Client: My target is the alpha subunit of translation initiation factor eIF2B: MRRGGAPRAVSVRPAAGSLAGPARGSACGVGTLGLHSPEGTMDNKELIQYFKSQMRGDPDMASAVAAIRTLLEFLKRDTGETIQGLRANLTSAIETLCGVDSSVAVSSGGELFLRFISLTSLEYSDYSKCKKIMIERGELFLRRISLSRNKIADLCHTFIKDGARILTHAYSRVVLRVLEAAVAAKKRFSVYITESQPDLSGKKMAKALCHLNVPVTVVLDAAVGYIMEKVDLVIVGAEGVVENGGIINKIGTNQMAVCAKAQNKPFYVVAESFKFVRLFPLNQQDVPDKFKYKADTLLKSVETGQDLKEEHPWVDYTAPSLITLLFTDLGVLTPSAVSDELIKLYL

My starting design is an 88-residue minibinder: GADARERYRRISRFFRRFAKSVLRNAEREGSKYAETFKESLEAFDRGNYDRAFKLLYDMEKETEDEDLKSIAFFLMYLIALIVVLKSR

Predicted complex (target, then binder):
């Protein structure tokens, strides 16, 4: 079930000012209907509360999707009268959401969303028409990205053969959806999952797979090299896909890719396109510290008075040369390929 | 900087290759949208990203073919990404 066309927000209809000025006589006149929160631009407190409510209402929703839903609502409620003002307000809203959720996907997704809805908006001289077009494009954007996991699953599950032994790392909702699709296609397979220190997110993945009646074995992170010869392929998620086709993901992902390469096992990555980030790391040091370290880690070192240096990153970088295929809602890519070629995109 | 220009060039090259493949397939199949893809690619080559984007948007709204809707959206997405990279 996808997003409802007529959310509690109305009416059939669209939003404030809603409705392009003459809205005073129609569904937007929510001021005339009194059906939901006050008409007018969302302030920072409302914005944050709306964002958090989206994720509470759907635990499976990615924070980037929640952010884009929030920005679309912000756009609908904005009372500004100029496109320049509207873009400035949206930029400020994106910054506010990034302050609450520092994930790379929220930042990059918000910027891309703003650009996507803004292209060609200056062709129209009438502000009302421009805003209506921006809202329509926002709805299109949201609809397509909301189906990203299903599209990736449709592309990727066909690469899982009956009897496959799969190794995965940490918890990824996209990997879970791929495996759900493989189960729905009546394939029998088994999964090895690393426990995924430090937060042990692999146990969460193992629990989810048990609900699907998939045989699962949890392994130590240090045992990736040990188990690699017993598996047929590796499938992992990504927290970010960087510009050279490499990925940023839960610490341990790079080690798994290295082990897979050494034993000639396919290393597949599944990631929604809104996780594409504007980074170009060449090594682990190039990954910004804000993604690698929790503020708590730095605070604990100071509080204990320990003189020891510790390197406890939460994510690592995996170079494109170690990735066999990257499955996205935009298509299947070979980030390790020498040439710019399409491998499988709706073909 | 220099890195942004390289990324811009790489994604622009990808767009061109993909759009040409789509155009050839549309021509082979006799699709009424072959001209739309051709005009969009020509606009893109001239740097008119707004027109390239608008042609794809209008097609996405008009067609009932989900494959064409997906292709149009993907090309629009690439154009938006290219514009973001260019503005750096």

How does it sit?

Consultant: Binder helices 3 and 4 cover the target's hydrophobic L112, F116, L140 and F141, with charged contacts at target E136 and R144. Helix 1 reaches target E243, F280 and L342. All structures and binding effects here are model predictions, and experiments might disagree.

Client: In binder helix 3, F53 rests on target F116, L119 and R137; in helix 4, I79 grazes L119. Is F53R with I79L expected to increase affinity?

Consultant: No, a decrease is expected. The binder shifts and L79 has no steady contact. R53 hydrogen-bonds to the target's F116 backbone but sits near R137, so repulsion and lost aromatic packing may contribute.

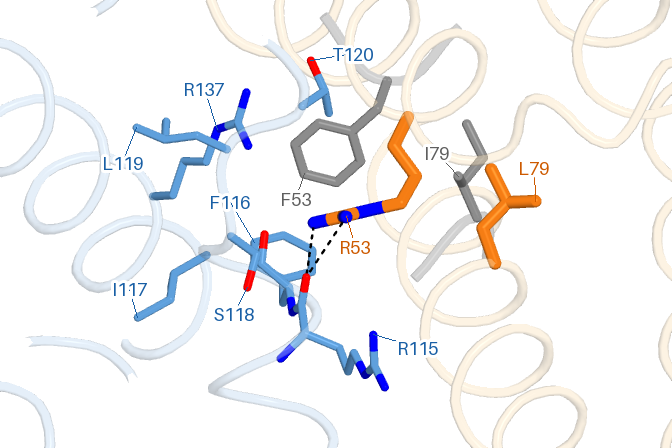
F53R and I79L near target F116, L119 and R137, with old side chains gray, new ones orange and target residues blue. Here and below, any dashes link polar atoms that lie close in one sampled model; only those that persist from model to model count as bonds in the text.

Client: In helix 4, A80 sits against target F116 and L81 brushes L112. Is A80L with L81V a gain, a loss or neutral?

Consultant: A large predicted loss, with no reliable binding pose. Leucine may be too bulky against F116, though L81V could also matter.

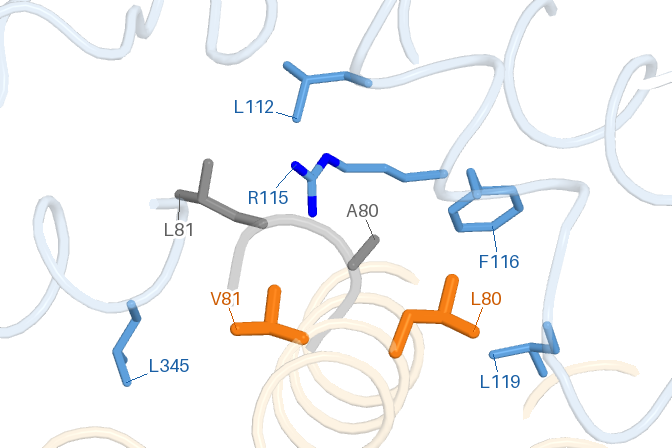
A80L and L81V near target L112 and F116.

Client: Binder F74 contacts target L330 and L345, while L85 has no steady partner. Does F74A with L85R retain, exceed or fall short of the parent's binding?

Consultant: It is predicted to retain it. A74 only grazes L330 and binder S70 loses its hydrogen bond to R144. R85 forms a possibly compensating salt bridge with target E243, though close to R278. The parent stays.

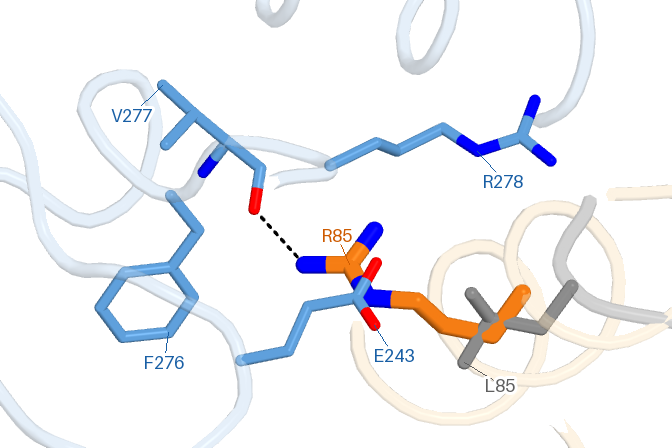
L85R near target E243 and R278.

Client: Binder R13 brushes target D340, and Y77 lies against L112, F141, S273 and L330. Should R13Y with Y77F raise affinity?

Consultant: No real change is expected, so the parent stays. Y13 has no steady contact, while F77 keeps the same partners, suggesting the ring matters more than the hydroxyl.

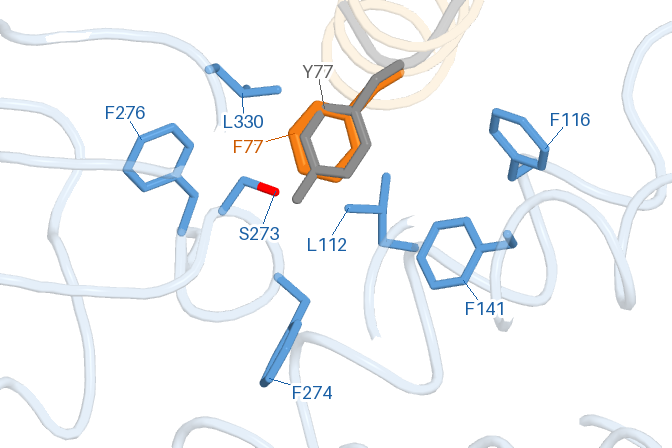
Y77F among target L112, F141, S273 and L330.

Client: In helix 3, D50 touches target T120; Y57 hydrogen-bonds to E136 and leans on R137 and L140. How would you label D50E with Y57E?

Consultant: A predicted gain, and this mutant becomes the parent. The longer E50 reaches the target's S121 backbone with a hydrogen bond, and E57 forms a salt bridge with R137. Either could explain it.

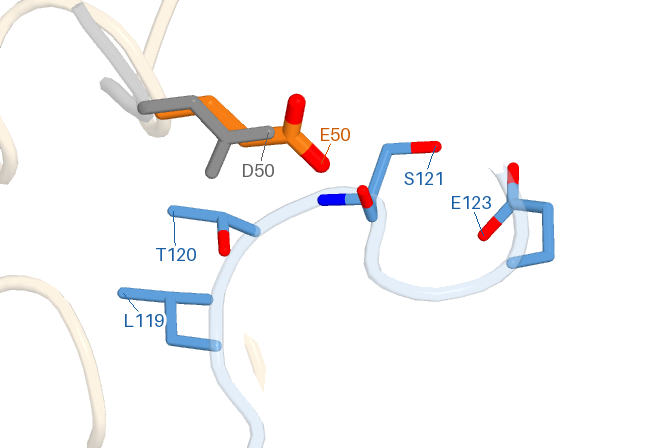
D50E near target T120 and S121.

Client: Binder F73 contacts target F116, L140, F141 and R144, and the terminal R88 now pairs with E111. How does F73N with R88E compare with the parent?

Consultant: It retains the predicted binding and isn't carried forward. N73 keeps only L140, and E88 grazes R278. The binder shifts and its R7 hydrogen-bonds to the target backbone at V242 and E243, perhaps offsetting the lost packing.

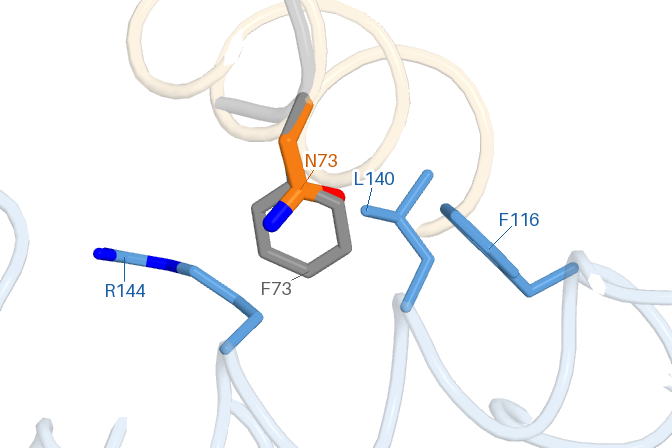
F73N near target F116, L140 and R144, with the old binder overlaid on the new pose.

Client: Binder E50 holds target T120 and S121, and M76 touches F116 and L140. Is E50I with M76L expected to strengthen binding?

Consultant: No, a large decrease is expected. I50 cannot make the side-chain hydrogen bond to S121, and L76 misses L140. The pose moves and other helix 4 contacts loosen, so both mutations are suspects.

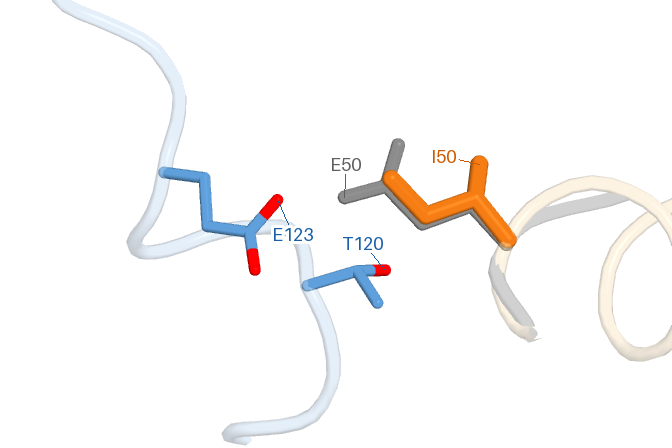
E50I near target T120 and E123, with the old binder overlaid.

Client: Binder E57 pairs with target R137, and E60 rests on L140. Gain, loss or neutral for E57Y with E60D?

Consultant: A large predicted loss. The pose shifts, Y57 trades the salt bridge for its original contacts, and the shorter D60 still touches L140. Glutamate probably suits R137 better, but D60 may share the blame.

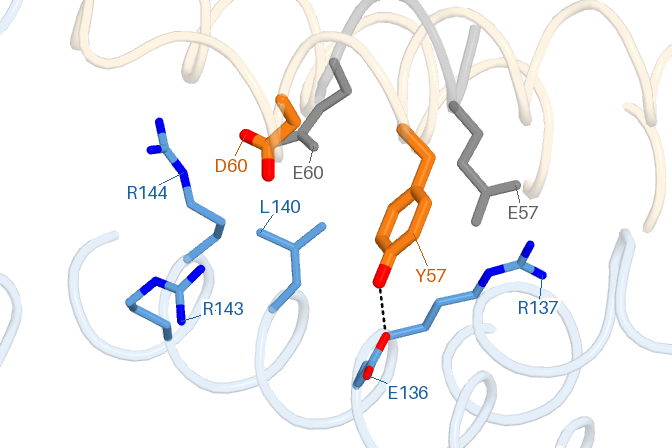
E57Y and E60D near target E136, R137 and L140.

Client: In helix 1, R7 lies on target F280, while E57 has that R137 bridge. Does R7Y with E57L retain the parent's binding?

Consultant: It is predicted to fall short. Y7 settles against target V241, V242, E243 and F276, and uncharged L57 merely touches R137. Binder E66 also loses its bridge to R144 as the pose moves. Losing these charge pairs plausibly outweighs the added packing.

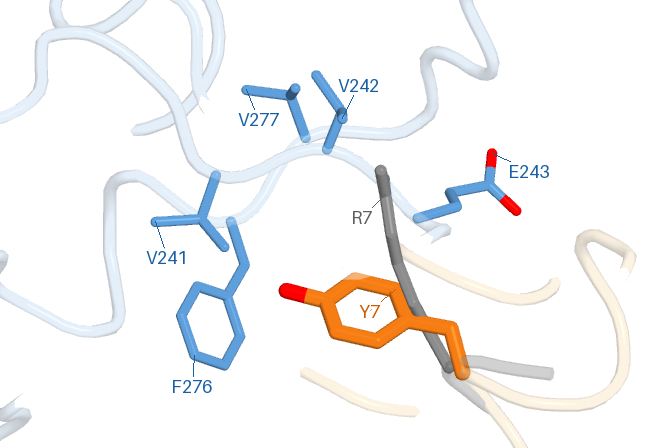
R7Y near target V241, V242, E243 and F276, with the old binder overlaid.

Client: In helix 4, K69 brushes target R144, and F74 now contacts S273, F276 and L330. Should K69Y with F74L increase affinity?

Consultant: No, a decrease is expected. Y69 only skims R143 and R144, and L74 meets target Y346 in a shifted pose. Since the F74A mutant held up in prediction, losing the ring may not be the whole explanation.

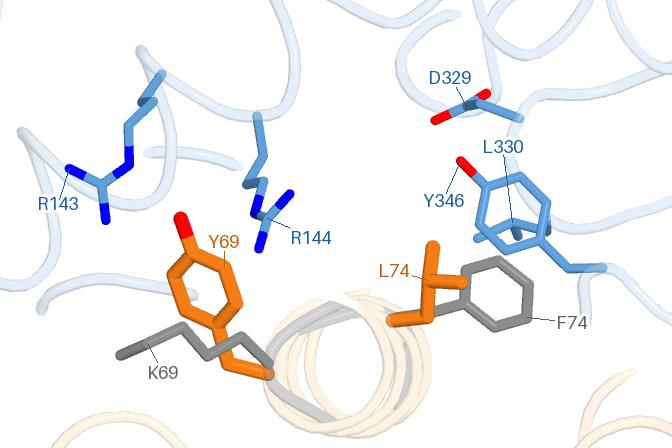
F74L and K69Y near target R143, R144, L330 and Y346, with the old binder overlaid.

Client: Binder N25 has no steady contact, and E50 bonds to the target's S121 backbone. What label fits N25F with E50H?

Consultant: A predicted loss. F25 finds no partner, and the binder shifts so that H50 touches L119 and T120. As with isoleucine, the S121 bond disappears, a possible cause.

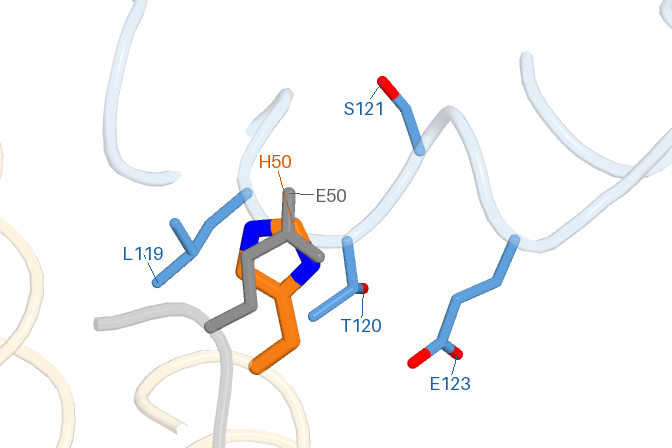
E50H near target L119, T120 and S121.

Client: Binder M76 touches target F116 and L140, and V83 touches R115 and L119. Where does M76L with V83A stand against the parent?

Consultant: It falls far short in prediction. The pose moves, L76 again misses L140, and A83 scarcely reaches L119. Both M76L mutants fare badly, hinting that flexible methionine fits better, though neither isolates it.

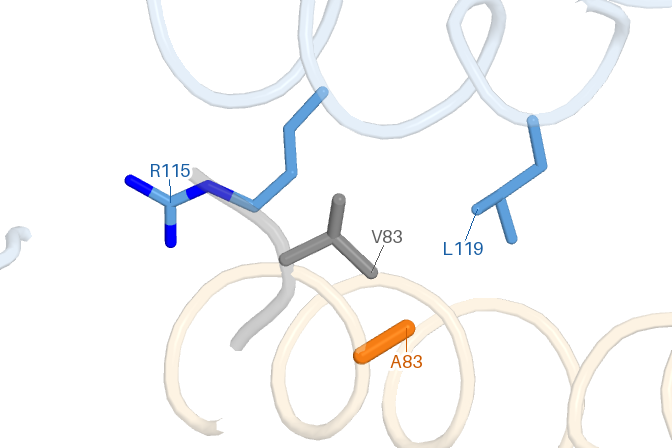
V83A near target R115 and L119.

Client: Binder F18 now contacts target L330 and I343, while F53 covers F116, L119 and R137. Is F18L with F53N expected to improve binding?

Consultant: No, a large decrease is expected. In a shifted pose, L18 meets Y346 and N53 keeps only L119. Together with F53R, this suggests that polar replacements serve this largely hydrophobic patch poorly, though L18 may contribute.

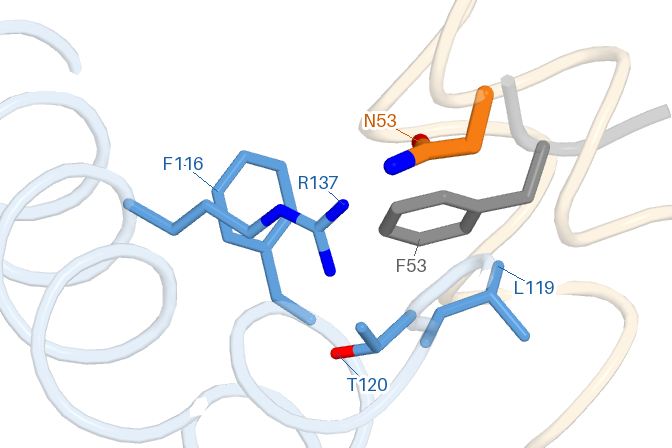
F53N near target F116, L119 and R137.

Client: Binder R7 lies on target F280, and N25 has no steady partner. Is R7Q with N25E a gain, a loss or neutral?

Consultant: A predicted gain, making this the parent. Q7 hydrogen-bonds to the target's V242 backbone and touches E243, while E25 stays free. The binder resettles, bringing its I11, F18 and L78 onto target F276, L347 and L330 respectively. That hydrophobic packing may be the benefit.

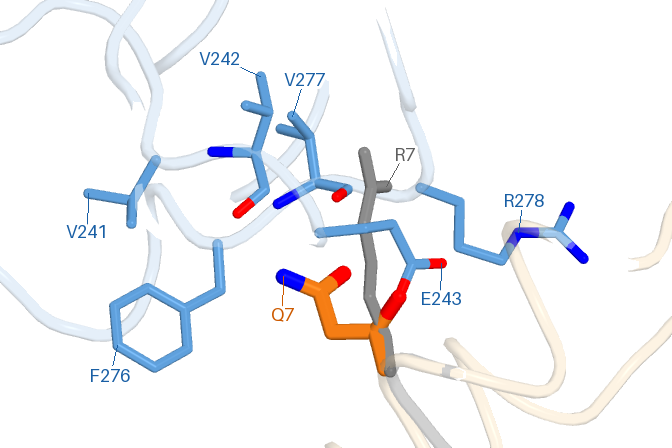
R7Q near target V242 and E243, with the old binder overlaid.

Client: Binder A4 and R5 both graze target E243. Does A4S with R5K exceed the parent?

Consultant: It is predicted just to retain its binding, so the parent stays. S4 touches F280 and K5 has no steady contact. These modest changes probably lie too far toward the edge to matter.

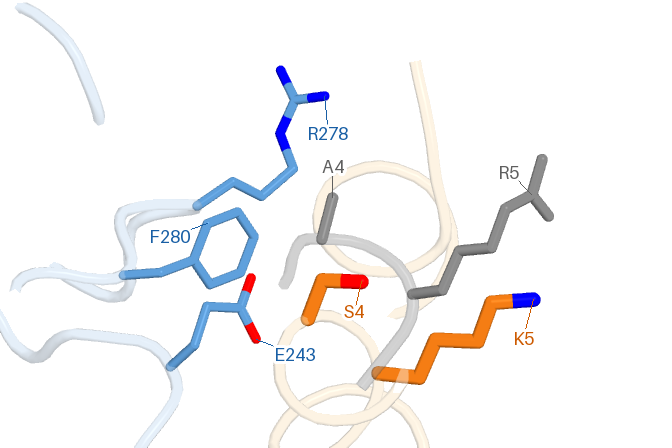
A4S and R5K near target E243 and F280.

Client: In helix 1, I11 rests on target F276, and E29 lacks a steady contact. Should I11V with E29R increase affinity?

Consultant: Yes, an increase is expected, and both carry forward. V11 meets V277 and R29 grazes K344. The pose shifts, Q7 loses its V242 bond, and binder R10 gains a salt bridge with E243 and packing on L282. The smaller valine may allow that seating, but it isn't tested alone.

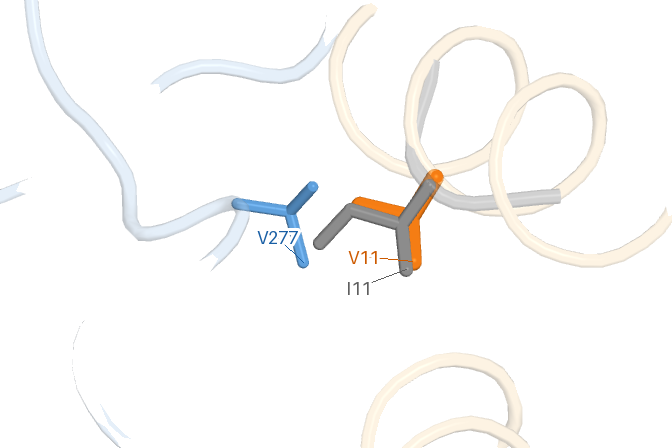
I11V beside target V277, with the old binder overlaid.

Client: Binder D65, in a loop, has no steady partner, and V84 contacts target E111 and R115. How would you label D65R with V84N?

Consultant: A predicted loss. R65 stays free and N84 only skims its neighbours. Binder S87 gains a hydrogen bond to R115, but R10 loses E243 and L282. Weaker packing at both sites may explain it.

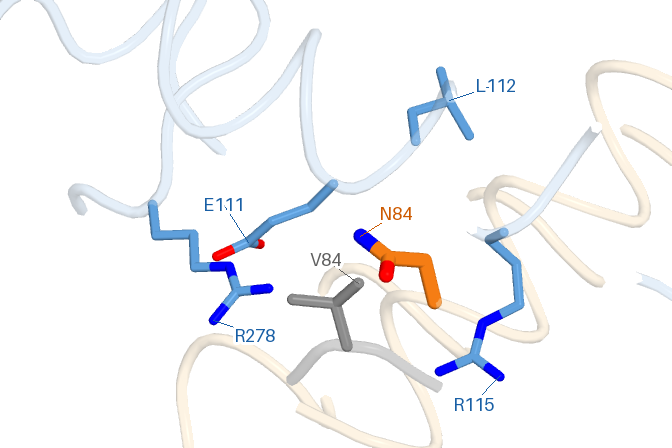
V84N near target E111, L112, R115 and R278.

Client: Which design is best overall?

Consultant: The one carrying R7Q, I11V, N25E, E29R, D50E and Y57E. It is predicted to bind far better than the start, with a confidently modelled interface: GADAREQYRRVSRFFRRFAKSVLREAERRGSKYAETFKESLEAFDRGNYERAFKLLEDMEKETEDEDLKSIAFFLMYLIALIVVLKSR

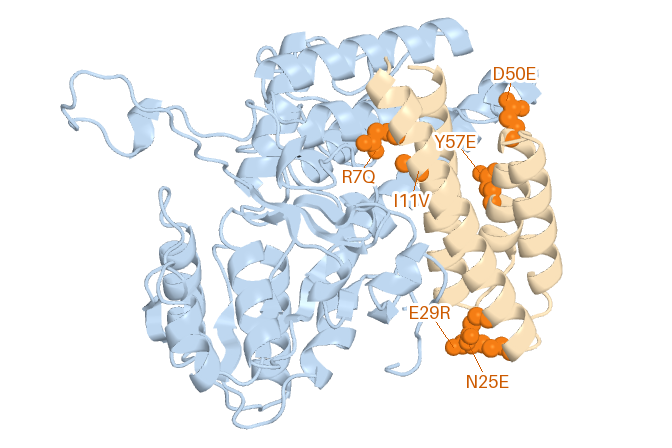
The final complex, target pale blue and binder pale orange, with side chains that differ from the start as orange spheres.

Client: What does this target want from a binder?

Consultant: The predictions favor hydrophobic coverage of target F116 and L119, using binder F53, M76, a small A80 and V83, with V84 alongside and an aromatic ring at 77 against L112 and F141. They favor glutamates at binder 57 and 66 facing target R137 and R144, and at 50 beside T120. On helix 1, they favor Q7, a compact V11 against target V277, and R10 paired with E243.

Binder F73 and F74 make many contacts but appear replaceable in some combinations. The predictions argue against polar residues at 53 or 84, leucine at 76 or 80, shortening 60 or 83, and removing the charge at 57. Because the mutations come in pairs, each single-position preference remains an inference.